# Tuning a helical minibinder against Thermogladius Cas4

The starting design is a 74-residue helical minibinder that lays its first helix across Cas4, a CRISPR-associated exonuclease from Thermogladius. All structures and binding effects described here come from computation, and none has been measured.

Target sequence: MRFNANPLTPSMVKELVYCPVVVWLKTRHLVQEPPTDSMRAGAGVSGGEVYVKAGVYTAVLDEVRAEEGGVSVVEKKAFKTRSIQRYLAQLSAGAYIYSLSGQRVRRIILEVADERRVLDFNSELVETAKRYLREVEEVSGSDRPPQPVKPGSRCVSCWYKRFCPYSE

Starting binder sequence: QDEHDIAIYHTHIKLRLLVYNGAKDLDASLREVKESQEIVKANIDKASPKAKKLAERLLKDIDKELKKIEKLMQ

At one end of helix 1, the binder's Asp2 and Ile6 meet a target loop carrying Asp143 and Arg144. The middle of the helix lies against the target's Trp24, Leu25 and His29, and the far end reaches its Trp159, Arg162 and Phe163. Helix 3 adds a salt bridge.

Each mutant is built on, and compared with, the best design so far, called the working design. Mutations always refer to the binder.

## R57V

Arg57, on helix 3, forms the salt bridge to the target's Glu168. Swapping it for valine is predicted to be neutral. Val57 has no lasting contact with Cas4, so this ion pair seems to contribute little. The working design keeps arginine.

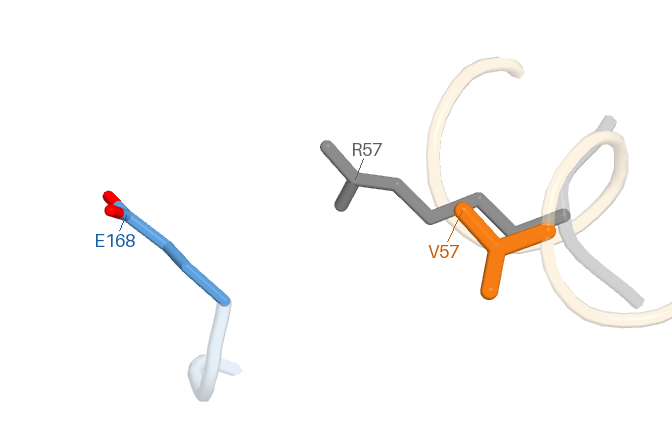
R57V beside the target's Glu168, with the old side chain gray, the new one orange and target residues blue. Here and below, any dashes link polar atoms that lie close in one sampled model; a bond that most other predictions lack is treated as absent in the text.

## Y9K

Tyr9, on helix 1, rests against the target's Pro145 and Pro165. Lysine here is predicted to destabilize the complex severely. The mutant has no reliable modelled placement, so its contacts cannot be read. Aromatic rings stack well on prolines, and a flexible, charged chain is probably a poor substitute. Tyr9 stays.

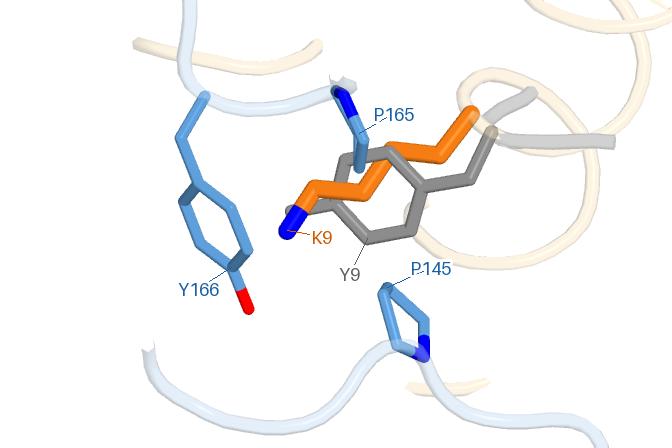
Y9K with the target's Pro145, Pro165 and Tyr166.

## D2Y

Near the start of helix 1, Asp2 pairs with the target's Arg144. The tyrosine mutant is expected to be a weaker binder and is set aside. Its ring lies against Arg144 but offers no opposite charge, which may suit this spot less well than a small acid.

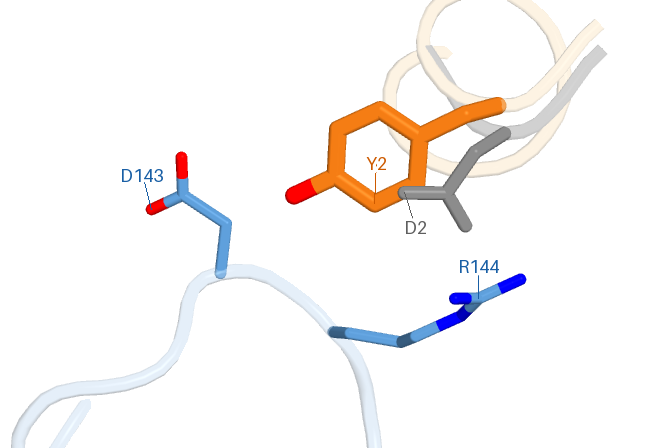
D2Y with the target's Asp143 and Arg144.

## I13V

Ile13 sits midway along helix 1, touching the target's Trp24, Leu25 and His29. Trimming it by one methyl group is predicted to boost binding greatly, and I13V enters the working design.

Val13 touches the same residues, and the gains appear nearby. The binder's His10 now hydrogen-bonds to the target's His29, while its His12 bonds to the backbone of Cys164 and packs against Pro165. The smaller side chain plausibly lets the helix settle more snugly.

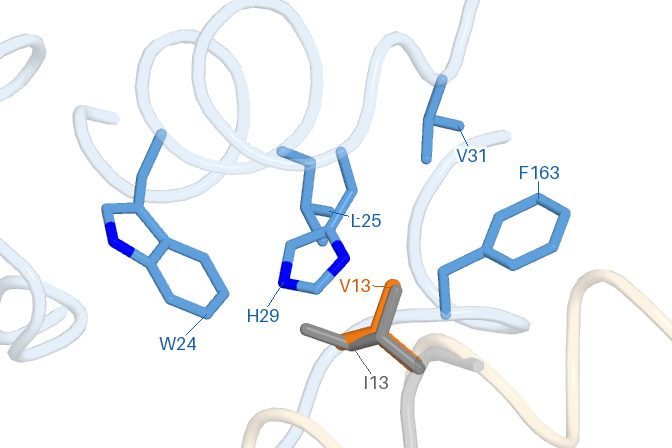
I13V among the target's Trp24, Leu25, His29, Val31 and Phe163.

## Y20P

At the far end of helix 1, Tyr20 nestles against the target's Trp159, Arg162 and Phe163. Proline is predicted to be highly deleterious and is not kept.

Pro20 makes no persistent contact, and the binder's His12 leaves Pro165 for the target's Arg162 and Phe163. Proline both removes a broad aromatic surface and tends to disrupt helices, and this mutant cannot separate those effects.

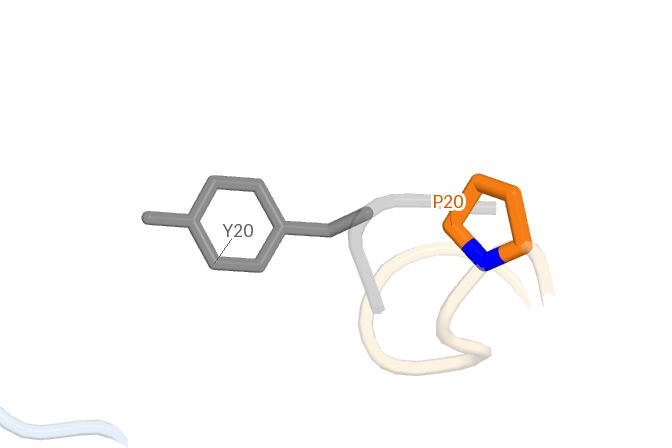
Y20P, with the old binder laid onto the new pose and no target residue near enough to draw.

## V13L

Val13, seated against the target's Trp24, Leu25 and His29, now becomes leucine. The change is predicted to diminish binding sharply, so valine remains.

Leu13 gives up Trp24 and touches Phe163. The binder's Asp5 gains a salt bridge to Arg144, but its Ile6 loses that residue, and its His10 loses both Trp24 and the hydrogen bond to His29. With isoleucine and leucine both well behind valine, the site appears to have little room for an extra carbon.

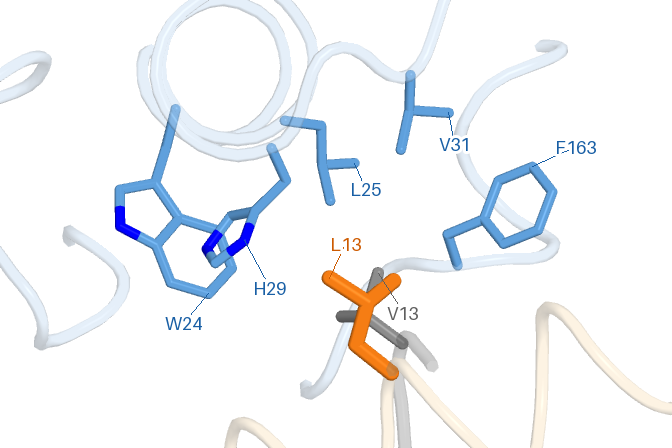
V13L among the target's Trp24, Leu25, His29, Val31 and Phe163.

## I6M

Ile6, early in helix 1, leans on the target's Asp143 and Arg144. The methionine mutant is expected to be a much weaker binder and is dropped. Met6 shifts to Arg144 and Pro145, while the binder's His10 gains a hydrogen bond to Asp143. A long, flexible chain may fit this loop less well than a compact, branched one.

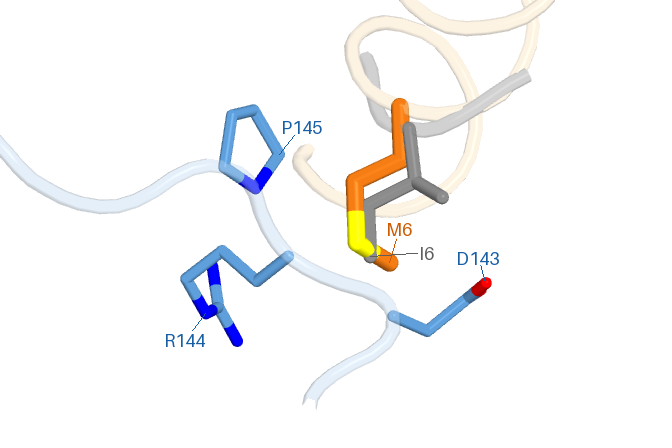
I6M against the target's Asp143, Arg144 and Pro145.

## H10D

In the middle of helix 1, His10 touches the target's Trp24 and His29, and hydrogen-bonds to His29 and the backbone of Asp143. Aspartate is predicted to stabilize the complex, and H10D joins I13V in the working design.

Asp10 lets go of Trp24 and Asp143 but keeps a hydrogen bond to His29 and forms a salt bridge with the target's Arg28. The binder's Asp5 also pairs with Arg144. Better charge matching is the likely benefit.

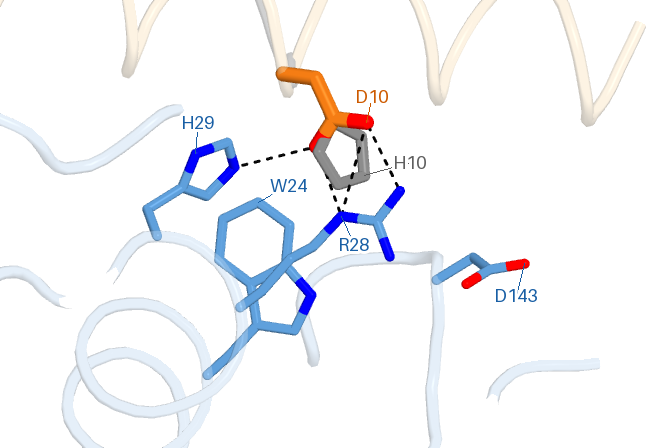
H10D with the target's Trp24, Arg28, His29 and Asp143.

## I6N

Ile6, still against the target's Asp143 and Arg144, is exchanged for polar asparagine. This is predicted to be harmful, and isoleucine stays.

Asn6 retains both neighbors and adds a hydrogen bond to the Asp143 backbone. However, the binder's Asp5 loses its salt bridge, and on helix 3, Leu54 loses the target's Pro165 and Arg57 its bond to the Ser167 backbone. The new hydrogen bond apparently cannot make up for isoleucine's nonpolar fit.

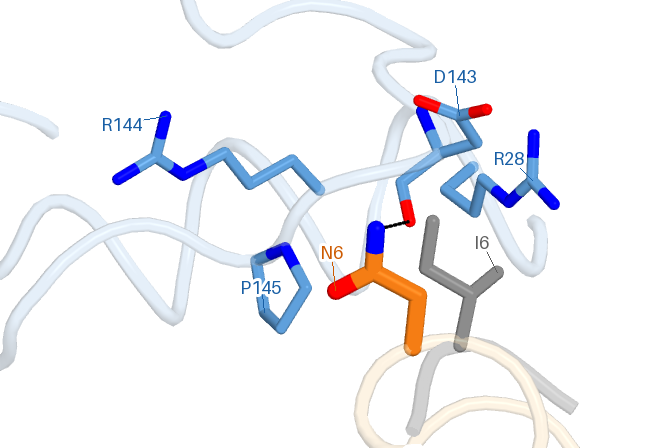
I6N near the target's Arg28, Asp143, Arg144 and Pro145.

## R16K

Arg16, on helix 1, lies against the target's Phe163 in the working design. Lysine is predicted to leave binding about the same. It touches Phe163 too, suggesting that the contact does not depend on arginine's guanidinium tip. Arginine is retained.

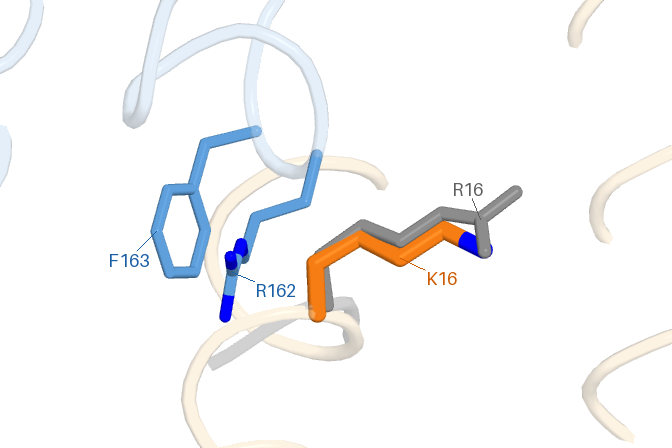
R16K beside the target's Arg162 and Phe163.

## E38A

Glu38 sits on helix 2 and has no regular partner on Cas4. Alanine is predicted to be harmless, though it is not adopted. Ala38 also stays clear of the target, and the binder's Leu54 slips off the target's Pro165 at no evident cost.

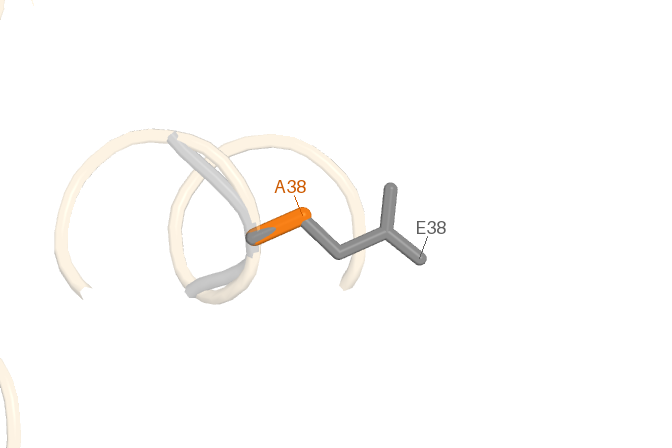
E38A, with no target residue close enough to show.

## K34R

Lys34, also on helix 2, makes no sustained contact with the target. For arginine, the predicted effect is neutral. The charge is preserved and the side chain remains out of contact, so the working design is unchanged.

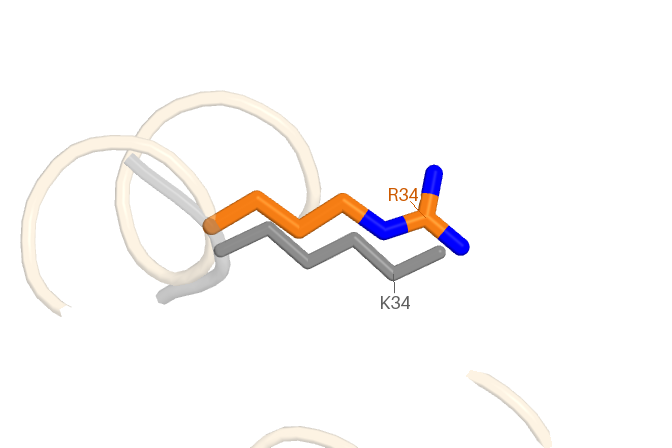
K34R, too far from the target for any of its residues to be drawn.

## I6F

Phenylalanine takes the place of Ile6 against the target's Asp143 and Arg144. It is predicted to destabilize the complex substantially and is not carried forward.

Like methionine, Phe6 moves to Arg144 and Pro145. The binder's Tyr9 picks up the target's Tyr166, but Asp5 loses its salt bridge, Asp10 its packing on His29, and Arg57 its bond to Ser167. The bulky ring probably nudges the binder out of position.

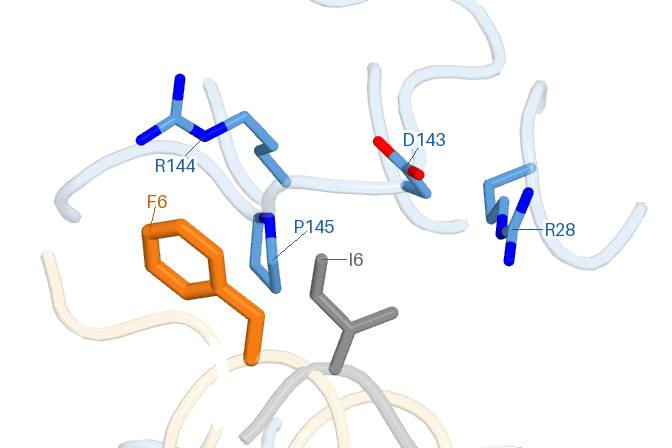
I6F near the target's Arg28, Asp143, Arg144 and Pro145.

## D10Q

Asp10 holds the target's Arg28 by a salt bridge and His29 by a hydrogen bond. Glutamine is predicted to diminish binding greatly, so aspartate stays.

Gln10 loses both bonds. It packs against Trp24 and His29 and hydrogen-bonds to the Asp143 backbone, much as histidine did. Both alternatives trail aspartate, supporting the idea that a short acid suits this position.

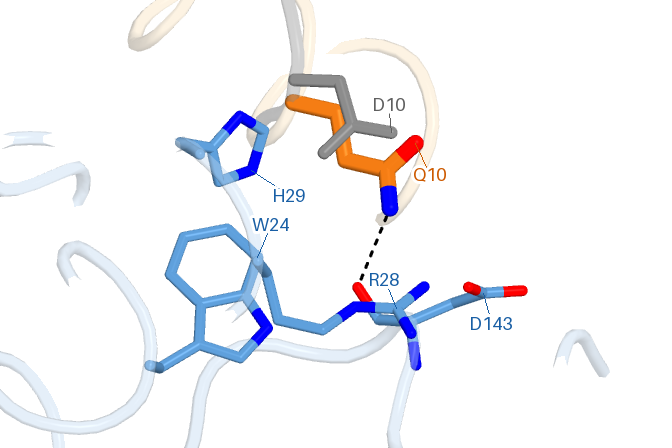
D10Q with the target's Trp24, Arg28, His29 and Asp143.

## K14Q

Lys14, on helix 1, rests on the target's His29. The glutamine mutant is expected to be a weaker binder and is left behind. Gln14 keeps that contact and even adds a hydrogen bond to His29, so the contacts do not explain the result.

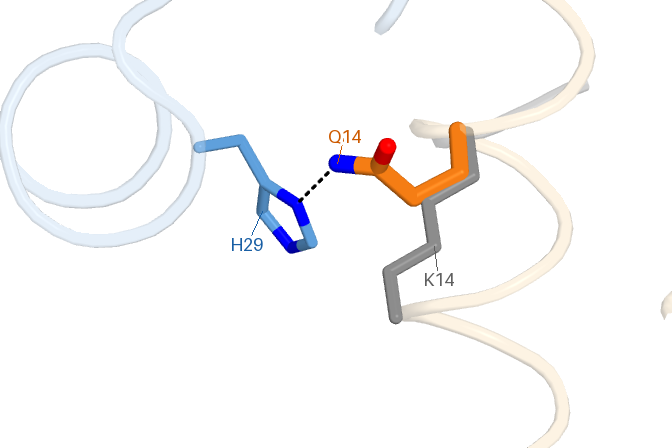
K14Q next to the target's His29.

## R16P

Arg16, which touches the target's Phe163, is replaced with proline. The mutation is predicted to be very harmful and is discarded.

Pro16 still meets Phe163, and the binder's Val13 now does too. But its His12 loses the target's Pro165, and its Tyr20 loses Trp159 and Arg162. Proline cannot donate a backbone hydrogen bond, so it likely distorts the helix that positions these residues.

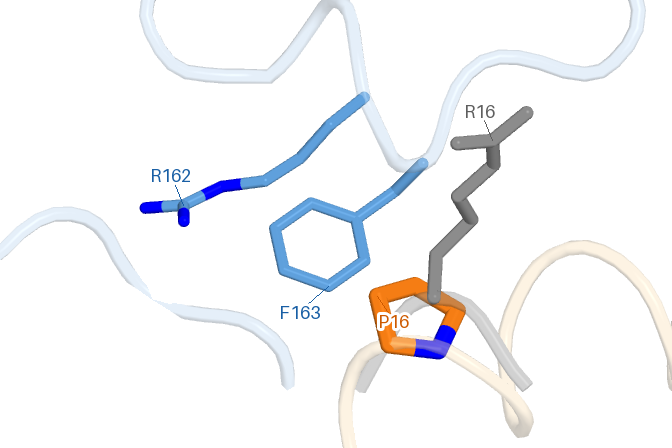
R16P beside the target's Arg162 and Phe163.

## R16M

Methionine offers a long, uncharged replacement for Arg16 against the target's Phe163. No real change in binding is predicted, and arginine remains.

Met16 packs against Arg162 as well as Phe163, and the binder's His12 moves to those residues from Cys164 and Pro165. Position 16 seems to accept long, helix-friendly side chains with or without a charge.

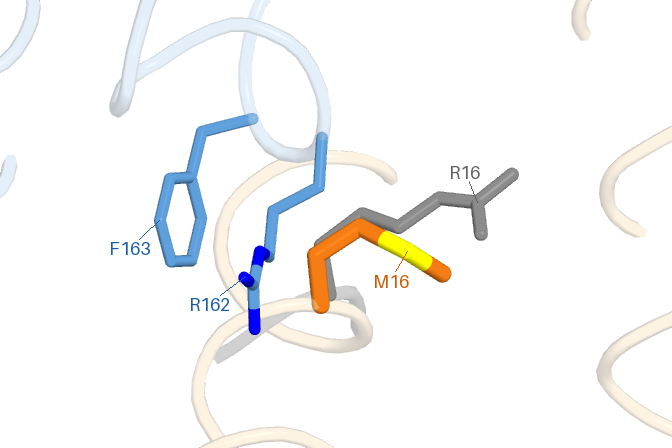
R16M beside the target's Arg162 and Phe163.

## D2E

Asp2, salt-bridged to the target's Arg144, is lengthened to glutamate. This is predicted to be neutral, and aspartate is kept.

Glu2 only grazes Arg144, so a close ion pair here appears dispensable, perhaps because the binder's Asp5 now also engages that arginine. Unlike tyrosine, tried on the starting design, glutamate preserves the negative charge.

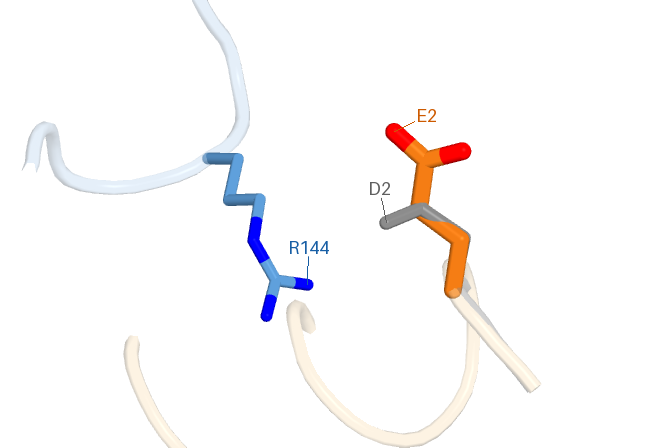
D2E near the target's Arg144.

## The final design

The best design overall carries I13V and H10D. It is expected to be a much stronger binder than the starting design, and its interface is modelled with confidence.

Final binder sequence: QDEHDIAIYDTHVKLRLLVYNGAKDLDASLREVKESQEIVKANIDKASPKAKKLAERLLKDIDKELKKIEKLMQ

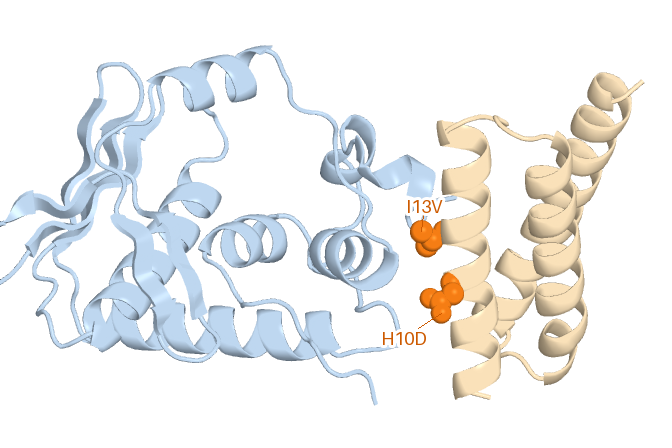
The whole final complex, with the target pale blue, the binder pale orange and the side chains changed by I13V and H10D as orange spheres.

## What this target wants from a binder

The predictions favor an unbroken first helix with closely fitted side chains. At its center, they prefer a small, branched valine at binder position 13, against the target's Trp24, Leu25 and His29, and an aspartate at position 10 to engage Arg28 and His29.

On either side, they favor isoleucine at position 6 against the target's Asp143 and Arg144, tyrosine at 9 against Pro145 and Pro165, and tyrosine at 20 against Trp159, Arg162 and Phe163. Each tyrosine was compared with only one drastic substitute. An acid suits position 2, and lysine does better than glutamine at 14. The binder's Asp5, His12 and Leu17 also contact the target but were never varied.

Position 16 accepts arginine, lysine or methionine, and the changes tried at 34, 38 and 57 make little predicted difference. The predictions argue against proline in helix 1, extra bulk at 6 or 13, and losing the charge at 10. They also caution against trusting a new hydrogen bond on its own, since asparagine at 6 and glutamine at 14 each add one yet are predicted to diminish binding.